Target, a DUF4242 domain-containing protein from Actinomycetota: MDLYVIFRRSGWGSQAELAAADARSNAEADKRNDTVRKIRSYLLEEPDGRLGTLCLYQATGPEALLEHAEAADLPCDEAVRISAIDIHRPDPELSAI

Starting minibinder, 63 residues: SEDERDVVMYEEMLEGLEAEMRRLERKMRRGDGGAQQSYDTTLRKYRRVESSLEAARRRVAAQ

The two are predicted to dock like this:
Amino acid sequence: MDLYVIFRRSGWGSQAELAAADARSNAEADKRNDTVRKIRSYLLEEPDGRLGTLCLYQATGPEALLEHAEAADLPCDEAVRISAIDIHRPDPELSAI
Amino acid sequence: SEDERDVVMYEEMLEGLEAEMRRLERKMRRGDGGAQQSYDTTLRKYRRVESSLEAARRRVAAQ
Repeated sequence: MDLYVIFRRSGWGSQAELAAADARSNAEADKRNDTVRKIRSYLLEEPDGRLGTLCLYQATGPEALLEHAEAADLPCDEAVRISAIDIHRPDPELSAI
Repeated sequence: SEDERDVVMYEEMLEGLEAEMRRLERKMRRGDGGAQQSYDTTLRKYRRVESSLEAARRRVAAQ
């Protein structure tokens, strides 16, 4: 499987909406564990006051990511394959969700 | 404070997770395959957020 970054910009108007969407995302990924695996998500505070996400997924290909997003009823803005990782520092301590 | 913001955030998250669990319960009553697994995944997240909320509330109370 390859690593992908998925942006979902300004997708949600509240933390409650985002939490419900994340729950659908997690549940559908658990059903598809051989084709899609969630690695890490960052919550984005968008300039328009809405919430977005930057997510790292492991997947067999972009079709599996599309199938996951459709099944979980998620916005599908952009998915880009990651070819390399360069780690400079660990993430700072932020609230875990 | 940061802890007070966390409390609000976790409370809102629990609202969303509760709504999702109610949706899944309705699907389970209809015999929808896979709804039980989805419910179990969502409940595990709910319990983690509940724990985080309790911890954040204790930090607020200690100030």

The binder lays two helices against a mainly helical site. There, the target's Ala19, Ala20, Ala23 and Ala27 form a small nonpolar patch bordered by Gln15, Asp22, Arg24, Asn26, Asp30 and Lys31, while its tail contributes Ser95, Ala96 and Ile97. All structures and binding outcomes here are computed, not measured. Each design makes one substitution in the parent, the best binder so far.

Does aspartate 6 to arginine bring about stronger predicted binding than the parent's?

Result: No; predicted binding is about the same. Arginine keeps the hydrogen bond to target Ser95 and also rests against it. Binder Lys45 gains a salt bridge to target Asp22, but binder Met9, Tyr10 and Met13 each lose a contact, so the changes may cancel.

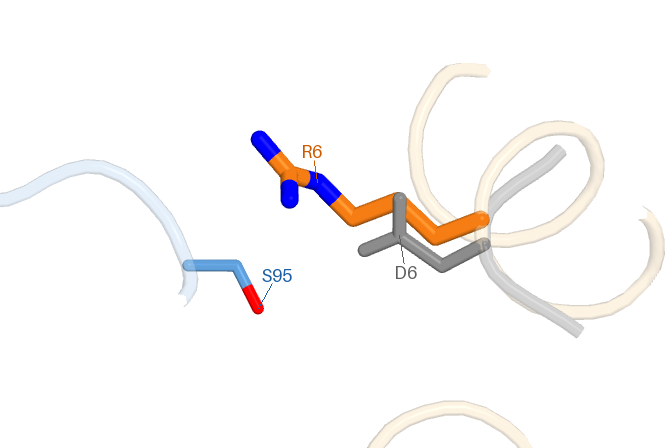
Aspartate 6 to arginine, with the old side chain gray, the new one orange and target Ser95 blue. Throughout, dashed lines are the polar contacts of just the one model drawn; the text goes by what most predictions agree on, which may be fewer bonds.

Does threonine 41 to serine make the binder stick better in the model?

Result: Yes, predicted binding improves. Serine, a methyl group smaller, stays against target Ala27 but gives up threonine's contact with target Asn26 and hydrogen bond to Asp30. Binder Glu20 and Lys45 gain salt bridges to target Arg24 and Asp22, respectively, perhaps because the second helix settles differently. This design becomes the parent.

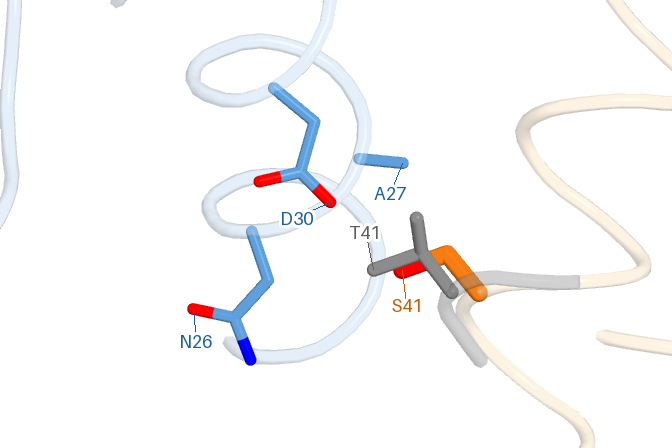
Threonine 41 to serine, with target Asn26, Ala27 and Asp30.

Is glycine 34 to aspartate positive, negative or null for predicted affinity?

Result: Null, most likely. This loop residue hydrogen-bonds to target Lys31 through its backbone, as both residues can. Aspartate adds packing against the lysine without evident benefit, so glycine stays.

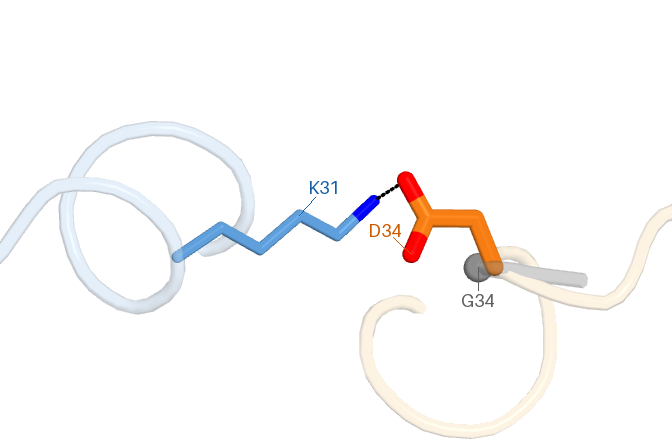
Glycine 34 to aspartate, beside target Lys31.

What happens to binding if we change glutamate 12 to alanine?

Result: Very little, in the prediction. Alanine still touches target Gln15 from the first helix, suggesting that the charge is dispensable. Binder Arg44 gains a salt bridge to target Asp30, but the parent stands.

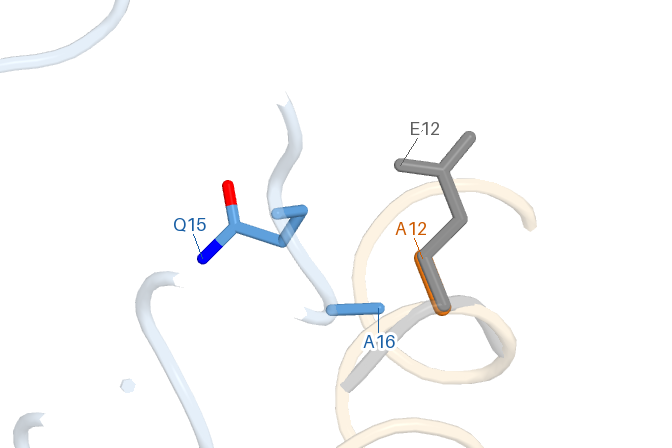
Glutamate 12 to alanine, with target Gln15 and Ala16.

Is complex formation favoured or disfavoured by glutamate 20 to lysine?

Result: Strongly disfavoured, the model predicts. Glutamate lies against target Ala20 and forms a salt bridge with target Arg24. With lysine, no reliable binding arrangement emerges, plausibly because attraction to the arginine becomes repulsion.

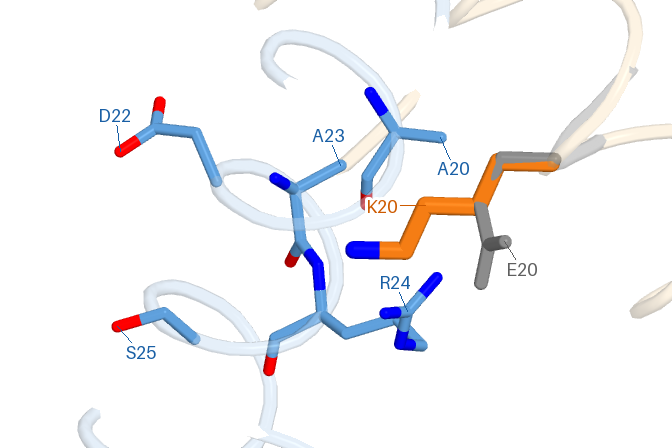
Glutamate 20 to lysine, overlaid on the parent's pose near target Ala20, Ala23 and Arg24.

Is serine 41 to proline expected to enhance affinity, reduce it or be neutral?

Result: It reduces predicted affinity. Proline loses the packing against target Ala27 and only grazes target Asp30, while binder Thr42 leaves target Ala23. Lacking a backbone amide hydrogen, proline probably distorts the second helix.

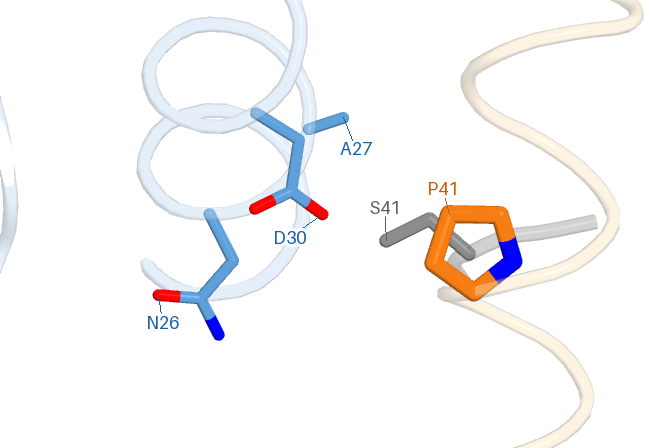
Serine 41 to proline, with target Asn26, Ala27 and Asp30.

Does glutamine 37 to glutamate give stronger modelled binding than the parent's?

Result: No; predicted binding roughly matches it. Glutamine skims target Asp30 and Lys31, and glutamate skims only Lys31, forming no salt bridge despite its charge. Binder Arg44 pairs with target Asp30, again without a clear gain.

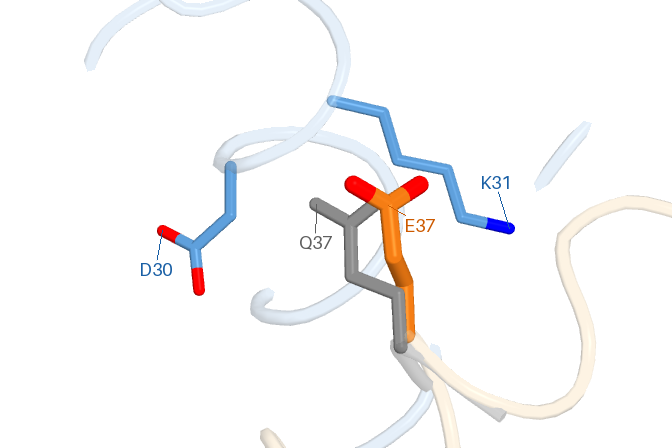
Glutamine 37 to glutamate, with target Asp30 and Lys31.

Would you expect glutamate 12 to glutamine to make the binder stick better?

Result: No, predicted binding stays roughly where it was. The neutral amide rests against target Gln15, as glutamate and alanine do, so this contact seems undemanding about charge and length.

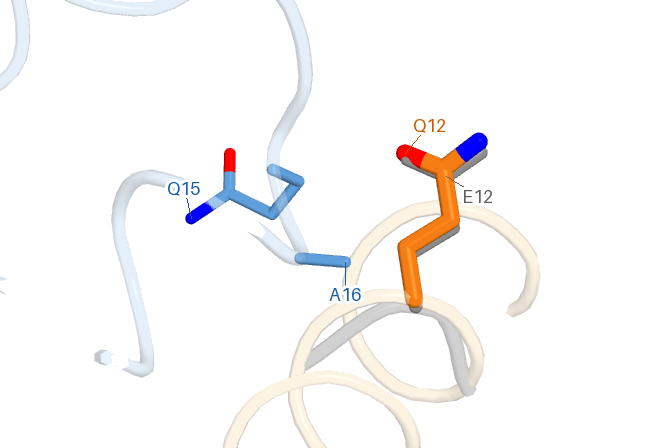
Glutamate 12 to glutamine, with target Gln15 and Ala16.

How would you rate aspartate 6 to glutamate for predicted affinity: positive, negative or null?

Result: Null, most likely. The longer acid preserves the hydrogen bond to target Ser95 and adds packing there, but the extra reach brings no new partner.

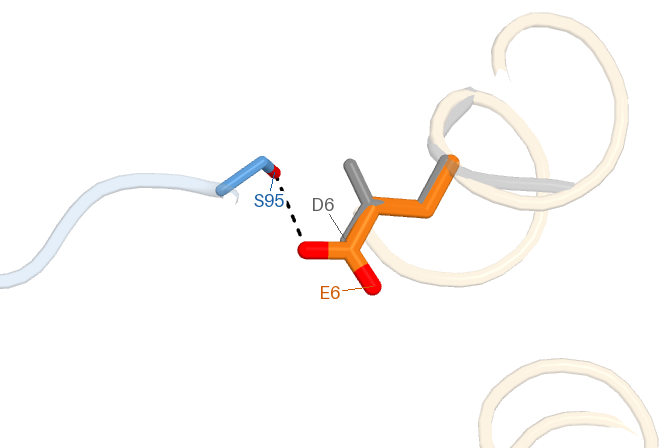
Aspartate 6 to glutamate, beside target Ser95.

What happens to binding with arginine 23 to proline?

Result: Predicted binding gets far weaker. Arginine sits near the like charge of target Arg24, so removing it might seem helpful, yet the proline design cannot be placed with confidence. Disruption of the first helix likely outweighs any relief from repulsion.

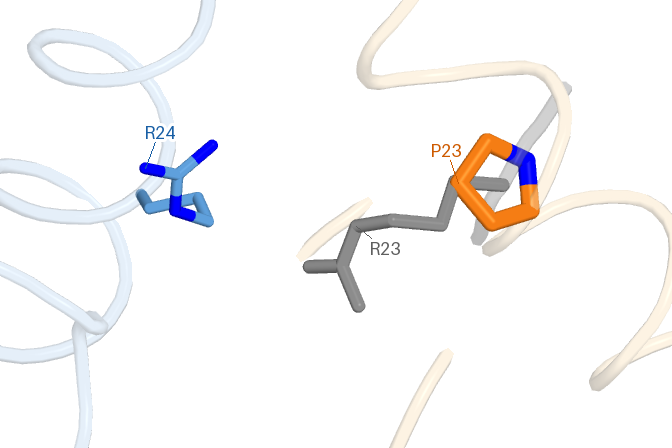
Arginine 23 to proline, overlaid on the parent's pose beside target Arg24.

Does serine 38 to phenylalanine favour or disfavour complex formation?

Result: Formation is predicted to be strongly disfavoured. Serine hydrogen-bonds to target Lys31 from the second helix, whereas phenylalanine yields no dependable complex. Its ring cannot replace that bond and may crowd the target helix.

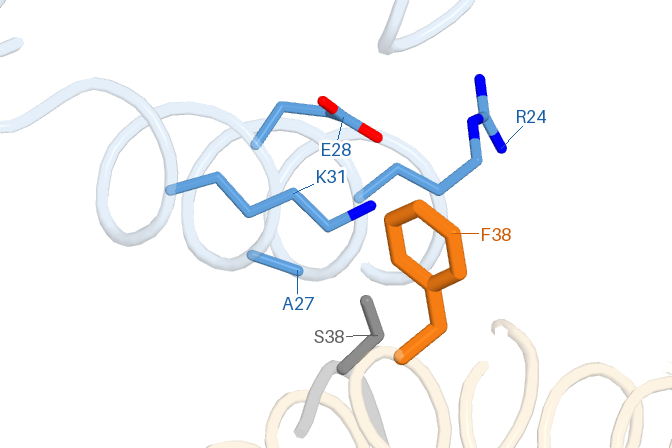
Serine 38 to phenylalanine, with target Arg24, Ala27, Glu28 and Lys31.

In the model, is methionine 13 to asparagine affinity-enhancing, affinity-reducing or affinity-neutral?

Result: Affinity-reducing, as computed. Methionine spans target Gln15, Ala19 and Ile97, while the shorter, polar asparagine reaches only Ala19. Binder Lys45 trades its salt bridge with target Asp22 for contact with Ile97, and binder Glu15 meets target Ala16. These shifts apparently cannot make up for the lost coverage.

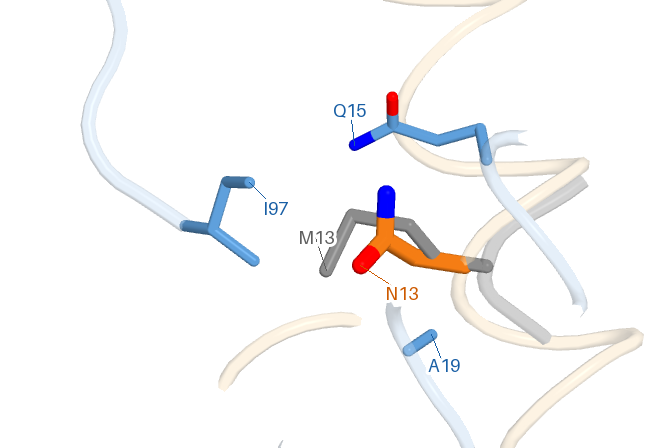
Methionine 13 to asparagine, with target Gln15, Ala19 and Ile97.

Does leucine 17 to tyrosine bring about stronger predicted binding?

Result: No, predicted binding weakens greatly. Tyrosine keeps leucine's contact with target Ala19, reaches target Ala23 and hydrogen-bonds to target Asp22. However, the binder loses Glu20's salt bridge and the hydrogen bonds from Gly34 to target Lys31 and from Lys45 to target Ile97. The large ring may wedge the surfaces apart.

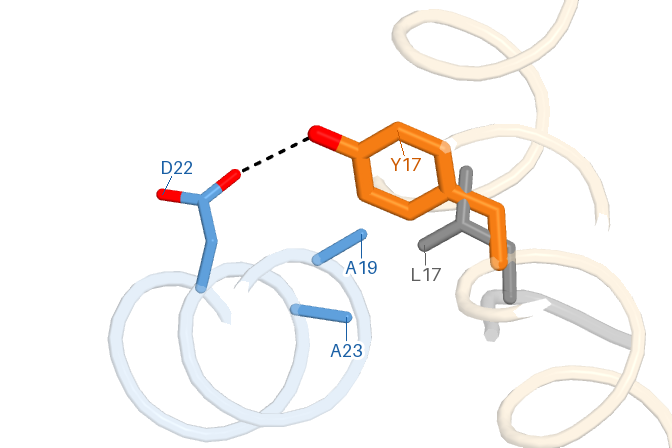
Leucine 17 to tyrosine, with target Ala19, Asp22 and Ala23.

Is leucine 17 to glutamine expected to help the binder stick?

Result: No, it makes predicted binding far worse. Leucine covers the methyl group of target Ala19, but with glutamine the model finds no convincing fit. Glutamine is similar in size, so polarity is the likelier problem. Together with tyrosine, this suggests a need for a moderately sized nonpolar side chain.

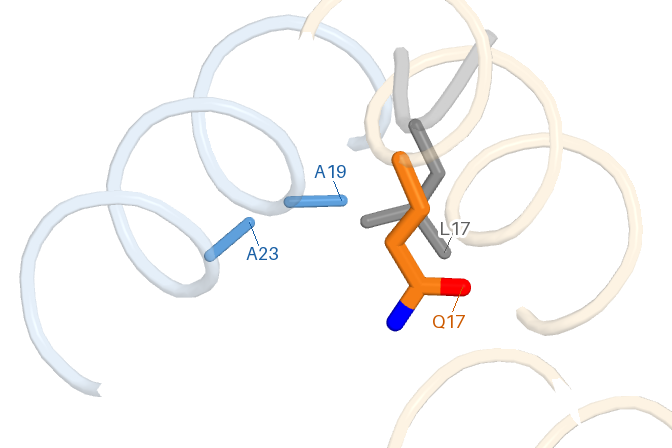
Leucine 17 to glutamine, with target Ala19 and Ala23.

Is lysine 45 to phenylalanine positive, negative or null for predicted affinity?

Result: Positive, most likely. Lysine's salt bridge to target Asp22 and hydrogen bond to the backbone of target Ile97 give way to a ring lying against both residues and target Ala23. Binder Arg44 pairs with target Asp30, while binder Met9 leaves Ile97. Burying surface may be worth more here than polar bonds that compete with water. This design becomes the parent.

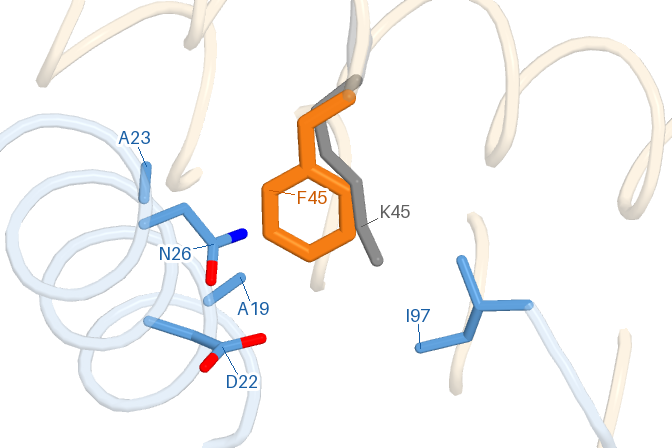
Lysine 45 to phenylalanine, with target Asp22, Ala23 and Ile97.

What happens to binding if we try aspartate 6 to arginine on this parent?

Result: Predicted binding improves. In place of aspartate's bond to target Ser95, arginine lies against target Leu94 and hydrogen-bonds to its backbone. Binder Arg59 also meets Leu94, although binder Tyr10 loses its bond to target Ala96 and binder Met13 leaves target Gln15. Arginine's earlier contact with Ser95 brings no gain, so the intervening substitutions may allow a better grip on the tail. This design is carried forward.

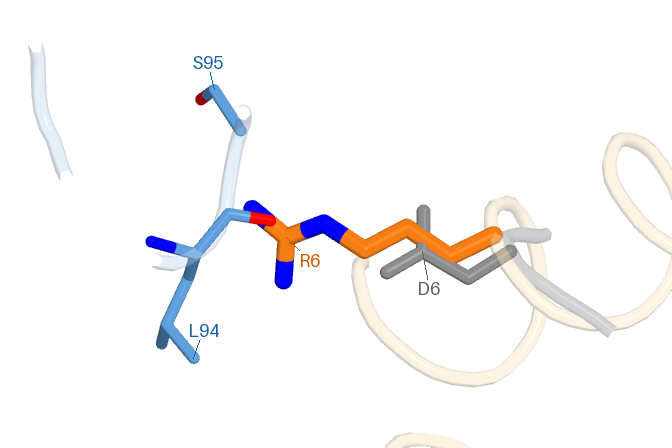
Aspartate 6 to arginine, with target Leu94 and Ser95.

Is complex formation favoured or disfavoured by glycine 34 to aspartate on this parent?

Result: Neither; predicted formation is essentially unaffected. Aspartate rests against target Lys31, this time losing the backbone hydrogen bond. The exchange appears even, and glycine stays.

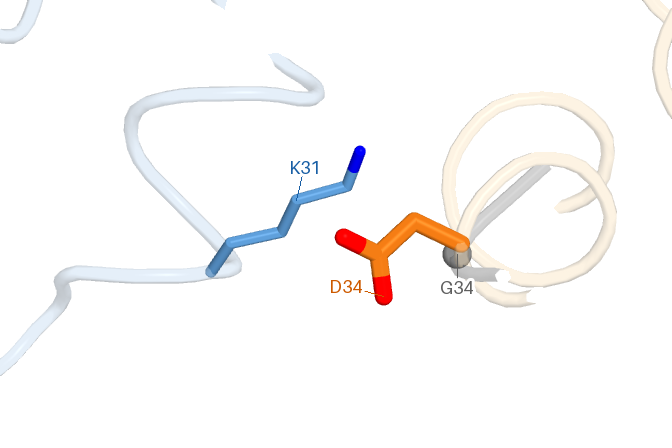
Glycine 34 to aspartate, beside target Lys31.

How would you categorise glutamate 20 to methionine: enhancing, reducing or neutral for predicted affinity?

Result: Sharply reducing, in the prediction. Glutamate lies against target Arg24, and methionine leaves no trustworthy bound structure. This parent shows no salt bridge there, so contacts alone do not explain the size of the loss. Still, both methionine and lysine suggest that the negative charge matters.

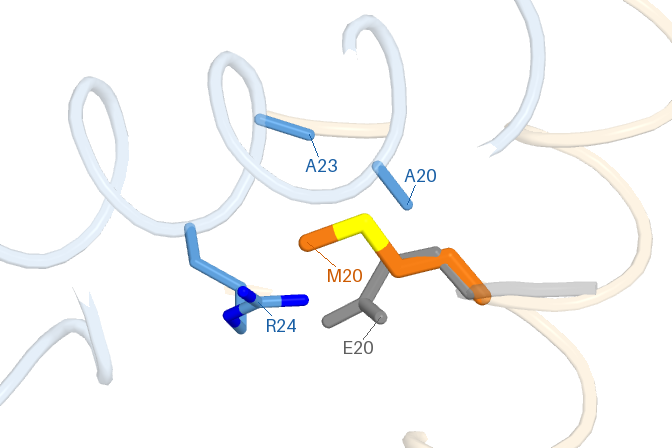
Glutamate 20 to methionine, overlaid on the parent's pose near target Ala20, Ala23 and Arg24.

Does serine 52 to alanine give stronger modelled binding than the parent's?

Result: No; predicted binding is much the same. Serine only brushes target Ala96 and Ile97, and alanine makes no lasting contact, as befits a peripheral position. Binder Phe45 loses touch with Ile97 at no evident cost. The parent stays.

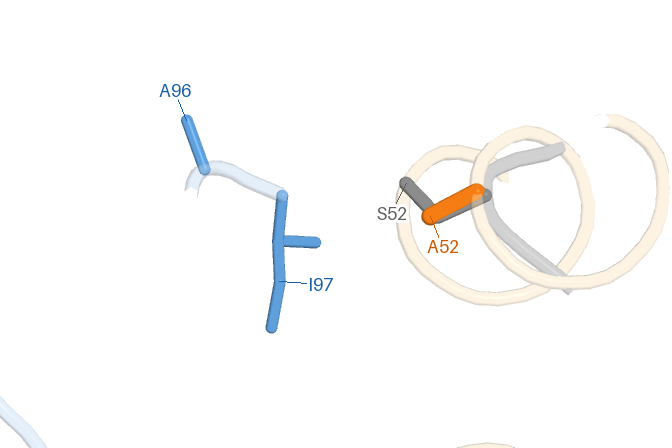
Serine 52 to alanine, with target Ala96 and Ile97.

The best design combines threonine 41 to serine, lysine 45 to phenylalanine and aspartate 6 to arginine. It is predicted to bind far better than the starting binder, with a confidently modelled interface.

Final sequence: SEDERRVVMYEEMLEGLEAEMRRLERKMRRGDGGAQQSYDSTLRFYRRVESSLEAARRRVAAQ

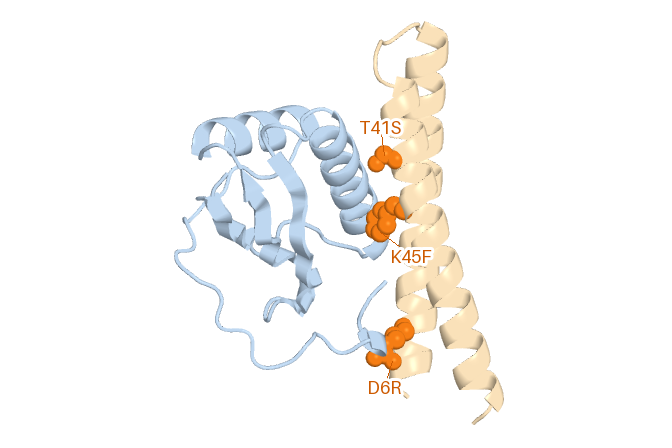
The final complex, with the target pale blue, the binder pale orange and the substituted side chains as orange spheres.

The predictions favour a binder that covers the target's Ala19, Ala23 and Ile97 with well-fitted nonpolar side chains: long Met13, medium-sized Leu17 and aromatic Phe45. Small hydroxyl residues suit the second helix, where binder Ser38 bonds to target Lys31 and binder Ser41 meets target Ala27 and, in the final complex, bonds to Asp30. At the edges, the predictions favour acidic Glu20 opposite target Arg24 and, with Ser41 and Phe45 in place, binder Arg6 reaching target Leu94.

Binder positions 12, 34, 37 and 52 tolerate the substitutions tried but gain nothing clear. The changes to avoid, by these predictions, are proline in either helix, bulky rings at 17 or 38, polar amides at 13 or 17, and loss of the negative charge at 20.